# Interface review of a minibinder against a phage tail assembly protein

The target was a phage tail assembly protein from Parasutterella.

Target sequence: MELVYPLKFGEETITNIEFKRPKQKLIRKLGYPFALKEDGEVRFFPDIVARYISELAALPMSVVDEMDAEDVLSASAEIVSFFGKDRPMVS

Starting binder sequence: MRRRRRRRVRVRIEELDDGGFQLRIDPDDPEFARFIIFAFEFFEQAFRYLRERIRESASPEGRERRIRRLERSFVDAFEKFVERIAERFEEEQ

Computed backbone of the complex, before any changes:
């Protein structure tokens, strides 16, 4: 994933990040970054999403916290795509 | 019975008058459609959360420009996501 707003990490500038696929151990540790409410509304969990970005892209949370909103939105897309064959909790 | 299927998966995002988004999807594959609808709702919640962060932190002039950029990023990111997911669903067939 190419960043619209590059990140500073020490003296380096990060312009691209790559996400590994999460293994079940990580999913059990972090939980799902979403939930399906009884009324059918999907809930977004921003703190869990940030933890997935950190773990899957191998970035410190302090760096993830500096990501621009546009890049967080794109990263959220990458992360939710890993659950494509997994059913939501309710369906 | 013609099989020109899947050359394109029709998923479109329409902007509503009140500033929201609406998903239109060709339901050729119920499992695919169900996941795309779920992902769209997830993206919309993420968008609303991030838009609120911009409203809290940006100046009135900069806020509007940042929100319009986020709206464009939503559409672009979701369309790319749909293409990626469509490829995965086809490869698992």
């Amino acid at each position: 994933m190419e960043l619209v707003y590059p990140l500073k990490f020490g003296e380096e500038t990060i312009t691209n990040i790559e996400f590994k696929r999460p293994k079940q151990k990580l999913i059990r540790k972090l939980g799902y970054p979403f939930a399906l409410k009884e009324d059918g509304e999907v809930r977004f969990f921003p703190d869990i999403v940030a933890r997935y970005i950190s773990e899957l892209a191998a970035l410190p949370m302090s760096v993830v916290d500096e990501m621009d909103a546009e890049d967080v939105l794109s990263a959220s897309a990458e992360i939710v795509s890993f659950f494509g064959k997994d059913r939501p909790m309710v369906s | 019975m013609r099989r020109r299927r899947r050359r394109r998966v029709r998923v479109r995002i329409e902007e509503l008058d009140d500033g929201g988004f609406q998903l239109r999807i060709d339901p050729d594959d119920p499992e695919f459609a169900r996941f795309i609808i779920f992902a769209f709702e997830f993206f919309e919640q993420a968008f609303r959360y991030l838009r609120e962060r911009i409203r809290e932190s940006a100046s009135p002039e900069g806020r509007e420009r940042r929100i319009r950029r986020l709206e464009r990023s939503f559409v672009d990111a979701f369309e790319k996501f749909v293409e990626r997911i469509a490829e995965r669903f086809e490869e698992e067939q």

Every structure and binding verdict here was computed rather than measured.

## The middle of the binder's first helix

With Phe38Met in place, predicted binding was far weaker than for the parent sequence, meaning the best design so far. The binder's ring had rested against target Phe34, Val42 and Pro88. Methionine kept only the first two, suggesting that a flexible chain was a poor substitute for a broad aromatic face.

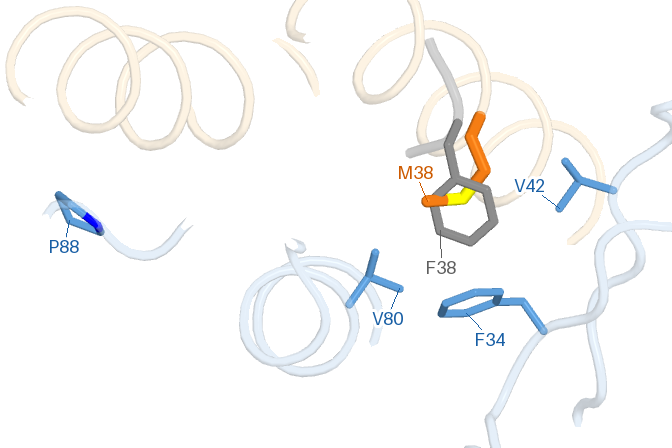
Phe38Met, with the old side chain gray, the new one orange, and target Phe34, Val42, Val80 and Pro88 blue. Dashes in these pictures mark polar contacts in a single prediction; the discussion ignores those that don't recur across predictions.

In a word, the prediction for Tyr49Phe was worse. Either ring lay against target Phe44 and Pro46, so the contacts did not explain why removing the hydroxyl mattered.

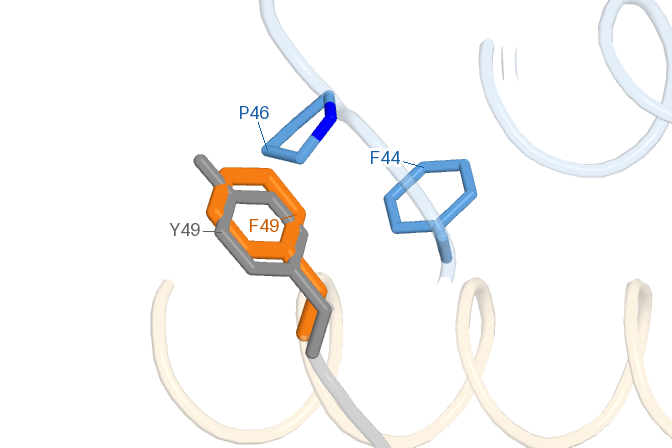
Tyr49Phe beside target Phe44 and Pro46.

For the Phe38Ile candidate, the computed verdict was a severely impaired binder. No reliable bound arrangement emerged. Isoleucine branches close to the backbone and may have been unable to cover target Phe34 and Val42 as the flat ring had.

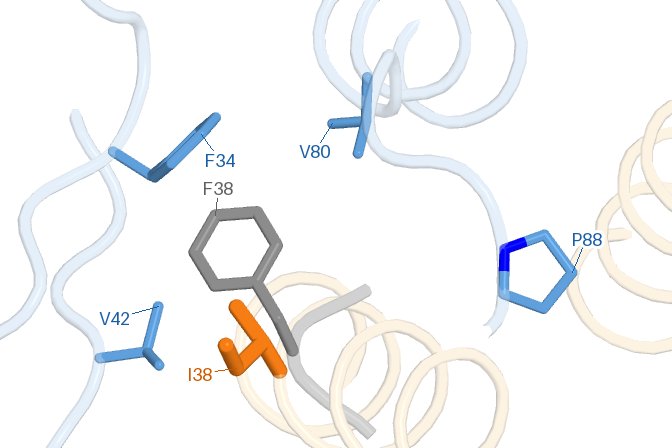
Phe38Ile with target Phe34, Val42, Val80 and Pro88.

Glu41Trp seemed to leave predicted affinity much lower. Tryptophan met target Val42, just as glutamate had, so its bulk found no new partner. Elsewhere, binder Glu31 lost its salt bridge to target Lys85, and binder Phe38 parted from target Pro88.

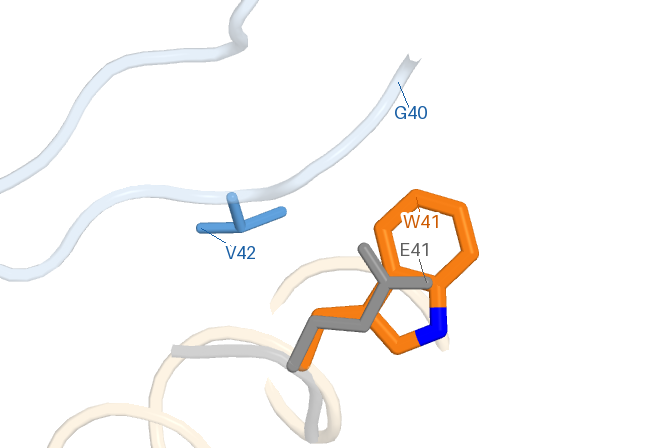
Glu41Trp near target Gly40 and Val42.

## The face of the binder's second helix

With Leu70Val, modelled binding went down sharply. Leucine had nestled against target Ala69 and Glu70, whereas the valine candidate could not be placed with confidence. The shorter side chain may have lacked the reach, and valine is also less suited to a helix.

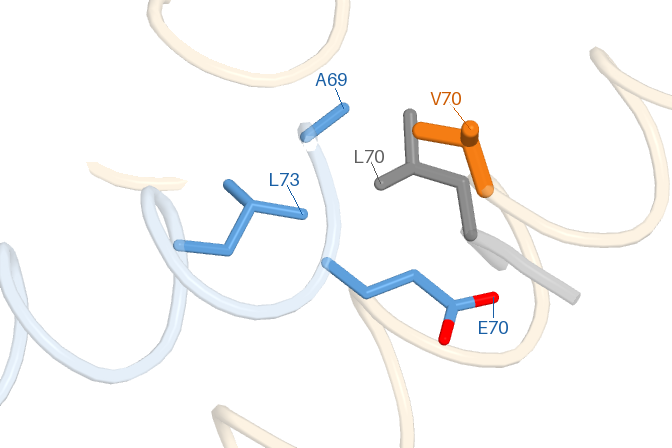
Leu70Val facing target Ala69, Glu70 and Leu73.

Carrying Phe81Ser, the binder was expected to bind more weakly than the parent sequence. Phenylalanine had covered target Ala77, Val80 and Ser81, while serine only grazed Ala77 and Ser81. The loss of nonpolar packing probably outweighed new contacts elsewhere, such as binder Phe35 against target Arg87.

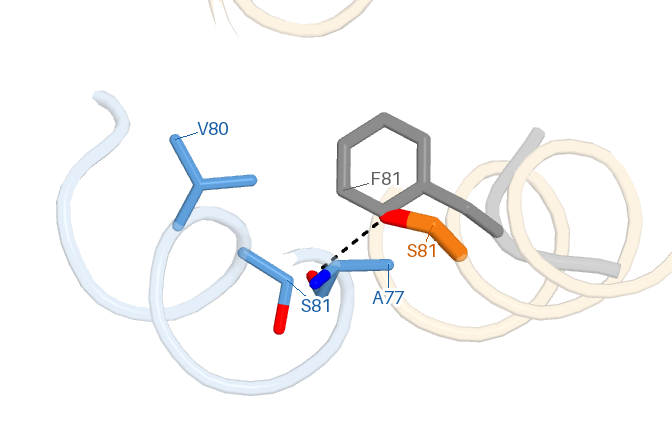
Phe81Ser opposite target Ala77, Val80 and Ser81.

Summed up briefly, Ser73Asp was predicted to be far worse. Serine had touched target Glu70 and formed a hydrogen bond with it. Aspartate would put a negative charge beside that carboxylate, making repulsion a plausible cause, although there was no dependable complex to inspect.

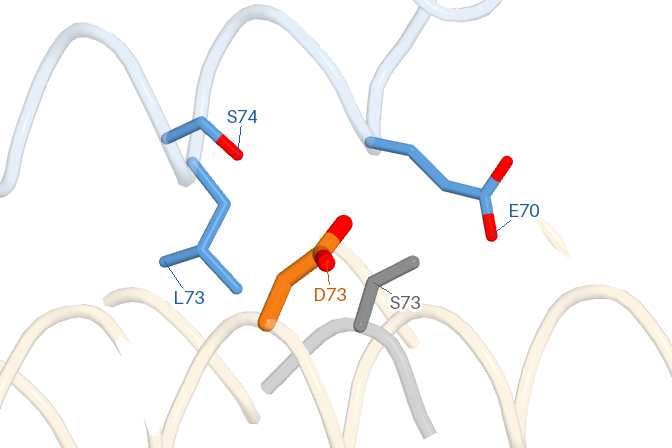
Ser73Asp with target Glu70, Leu73 and Ser74.

## The patch around target Phe34 and Phe44

The computed verdict on Ala46Leu was a greatly impaired binder. Alanine had sat against target Phe44, and leucine also reached target Leu73. However, the salt bridges from binder Glu31 and Arg84 to target Lys85 and Glu78 disappeared, perhaps because extra bulk in a tight spot shifted the helices.

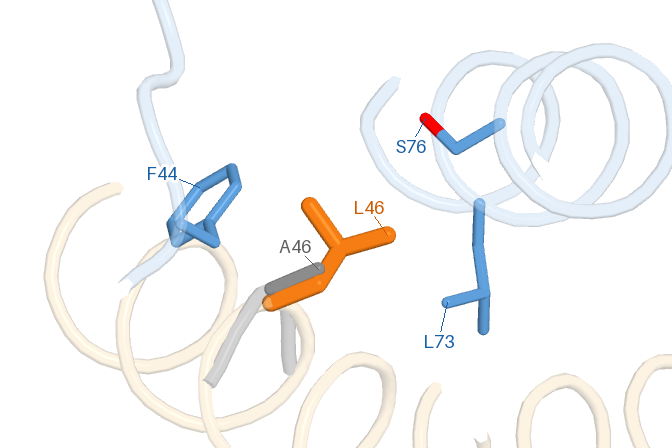
Ala46Leu among target Phe44, Leu73 and Ser76.

Phe42Leu appeared to leave modelled affinity far lower. The ring had spanned target Phe34, Phe44, Ser76 and Val80. Leucine traded target Ser76 for Val42, and binder Tyr49 lost target Phe44. New hydrogen bonds from binder Gln45 to the target backbone apparently could not make up for the ring.

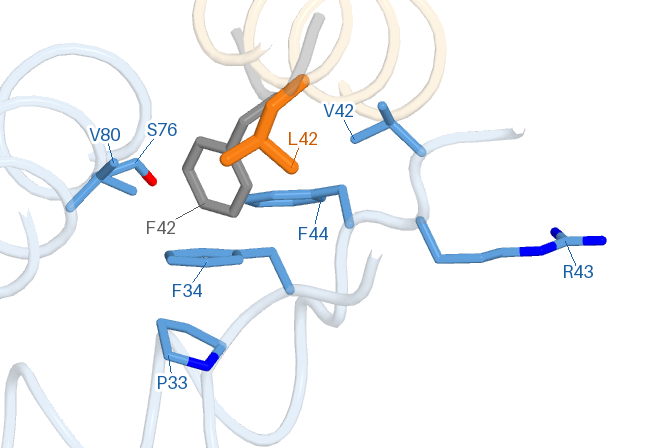
Phe42Leu amid target residues including Phe34, Val42, Phe44, Ser76 and Val80.

What happened with Phe42Asp was that predicted binding fell steeply, and no trustworthy complex was found. Aspartate removed the ring and would have brought a charge into its largely nonpolar site, where shedding water was likely to be costly.

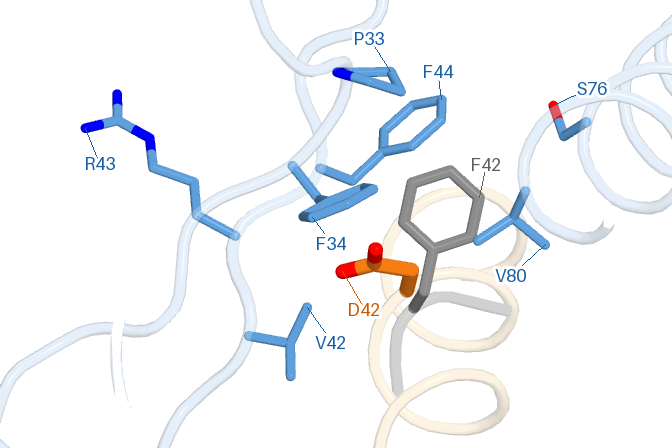
Phe42Asp laid onto the parent sequence's pose, with target residues including Phe34, Phe44, Ser76 and Val80.

## Along the target helix bearing Glu70 and Glu78

With Ser73Gly in place, computed binding was weaker than for the parent sequence, still the starting design. Glycine gave up the hydrogen bond to target Glu70 and only brushed that residue and target Leu73. Binder Arg69 also lost its packing against target Glu70. Glycine's flexibility may have loosened the helix as well.

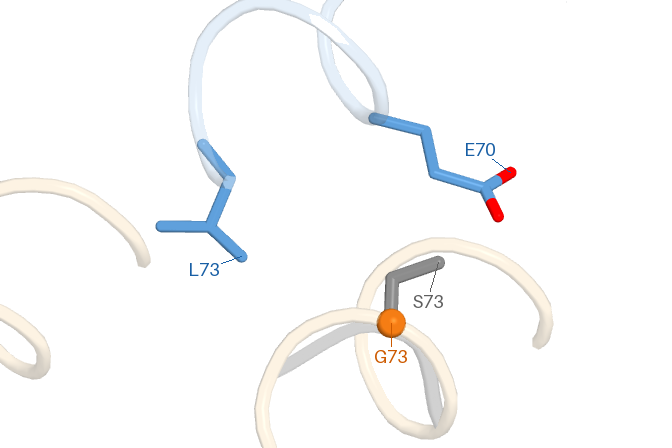
Ser73Gly beside target Glu70 and Leu73.

One word covered the prediction for Arg84Leu: worse. Arginine had formed a salt bridge with target Glu78, whereas leucine found no lasting partner. A long, positively charged side chain seemed the better match for this acidic spot.

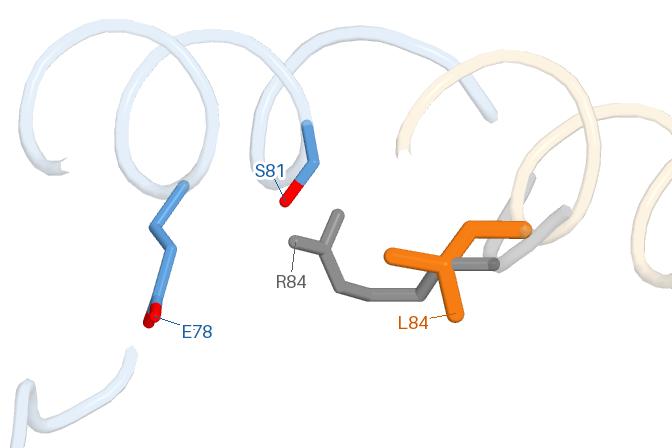
Arg84Leu near target Glu78 and Ser81.

For Ser73Val, the computed verdict was an improved binder, and it became the parent sequence. Valine lost serine's hydrogen bond but leaned on both target Glu70 and Leu73. Farther away, binder Phe38 exchanged target Pro88 for Val80, and binder Phe42 gained target Pro33. Alongside the aspartate and glycine results, this suggested that the position rewarded uncharged packing more than hydrogen bonding.

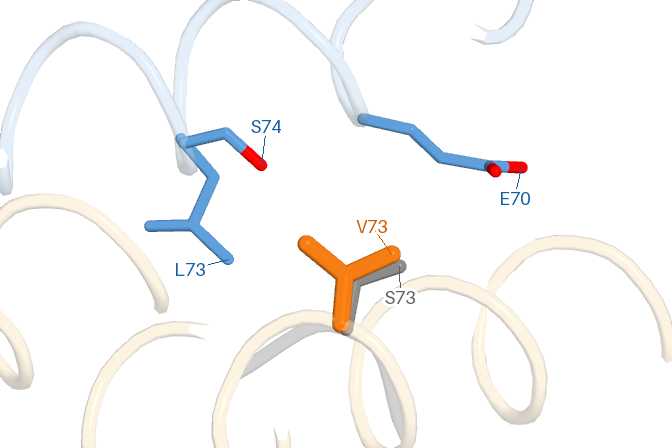
Ser73Val facing target Glu70, Leu73 and Ser74.

## Polar positions on the binder's first helix

Glu31Ala seemed to leave predicted affinity where it was, and was not kept. Glutamate's salt bridge to target Lys85 vanished, and alanine made no consistent contact. The bridge therefore looked dispensable, and its disappearance in several earlier candidates was probably not their main problem.

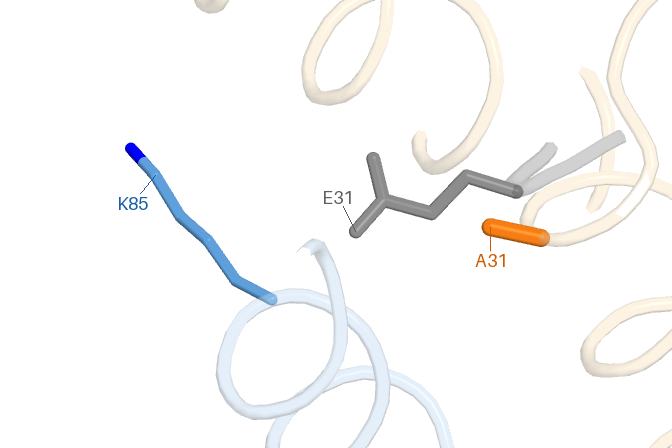
Glu31Ala with target Lys85.

With Gln45Glu, modelled binding stayed about level, and the parent sequence was unchanged. Both of these similarly shaped side chains rested on target Phe44, so the added charge appeared to be tolerated.

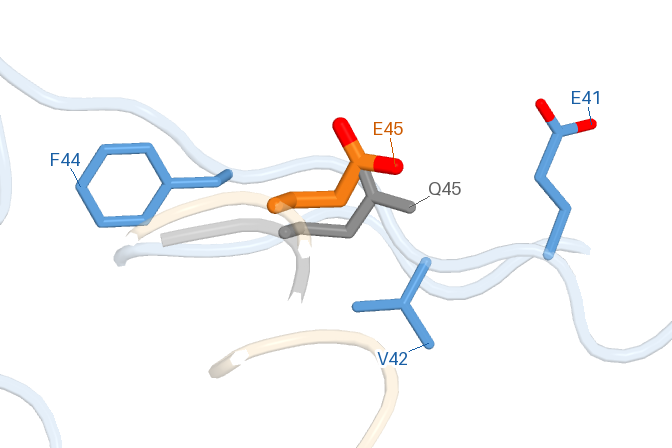
Gln45Glu near target Glu41, Val42 and Phe44.

## Aromatic positions on the binder's first helix

With Phe38Ile added to the Ser73Val parent sequence, predicted binding was again far weaker. Phenylalanine had contacted target Phe34, Leu36, Val42 and Val80 in this background. Isoleucine merely skimmed Phe34 and Val42, consistent with too little reach.

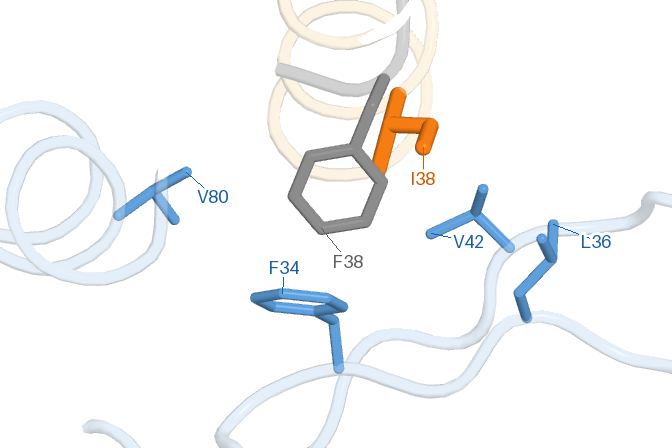
Phe38Ile with target Phe34, Leu36, Val42 and Val80.

In short, Phe38Leu was predicted to be much worse. Of the ring's partners, leucine retained only target Phe34. Since methionine and isoleucine had also fared poorly, hydrophobicity alone seemed insufficient without the ring's size and shape.

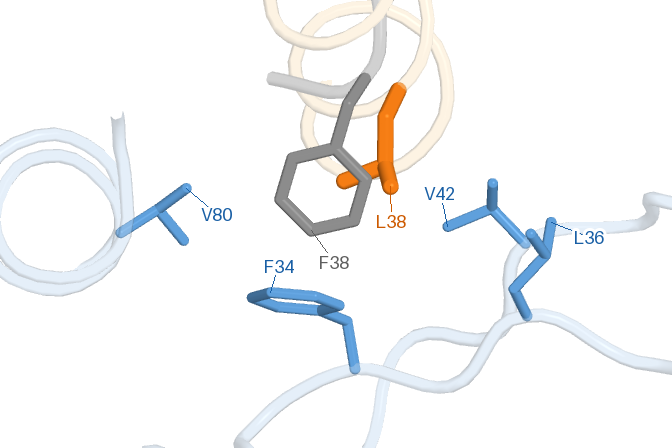
Phe38Leu with target Phe34, Leu36, Val42 and Val80.

The computed verdict on Phe43Leu was an improved binder, and the mutation was kept. Phenylalanine had lain against target Leu73 and Ala77, while leucine settled on target Ser76 and Ala77. Binder Phe35 gained target Phe83, though binder Phe38 and Gln45 lost some packing. The smaller side chain may have fitted the target helix more comfortably, but these mixed changes did not establish the cause.

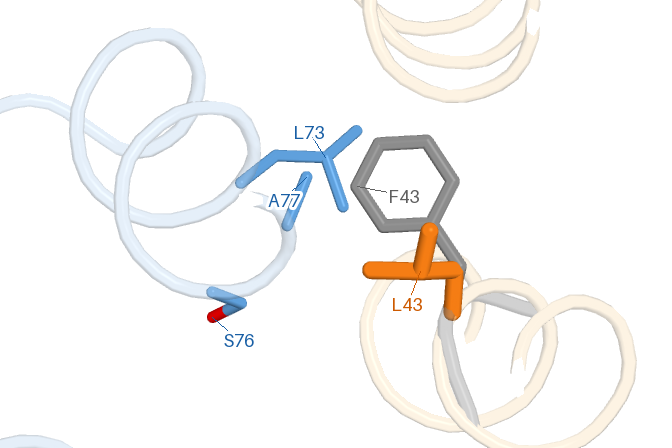
Phe43Leu beside target Leu73, Ser76 and Ala77.

## The interface as a whole

The best design was Ser73Val + Phe43Leu, which had a confidently modelled interface and was predicted to bind better than the start.

Final sequence: MRRRRRRRVRVRIEELDDGGFQLRIDPDDPEFARFIIFAFEFLEQAFRYLRERIRESASPEGRERRIRRLERVFVDAFEKFVERIAERFEEEQ

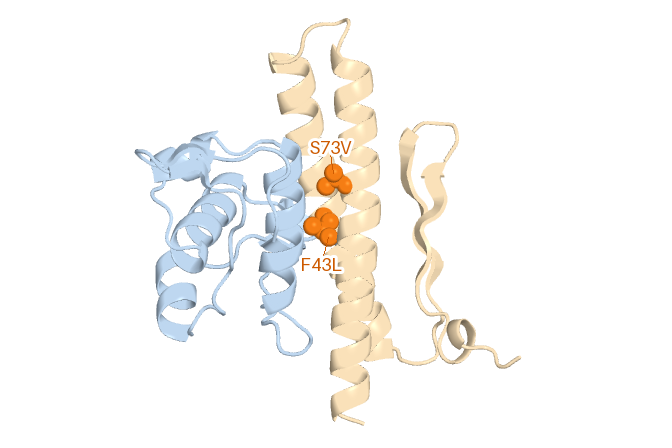
The final complex, with the target pale blue, the binder pale orange, and the Ser73Val + Phe43Leu side chains as orange spheres.

The predictions favored an aromatic core: binder Phe38 against target Phe34 and Val42, and binder Phe42 reaching from target Phe34 and Phe44 to Ser76 and Val80. Near target Phe44, they preferred a small alanine at binder position 46 and tyrosine over phenylalanine at 49.

Along the target helix, they favored nonpolar packing from binder Leu43, Leu70, Val73 and Phe81, with binder Arg84 pairing with target Glu78. Binder Arg66 and Arg69 complemented the acidic patch at target Asp68 and Glu70, though neither was varied. Binder positions 31 and 45 each tolerated the one mutation tried.

On the binder, the predictions argued against aliphatic replacements at 38 and 42, added bulk at 41 and 46, and negative charge at 42 and 73. They also disfavored shrinking 70, 73 or 81, and removing the positive charge at 84.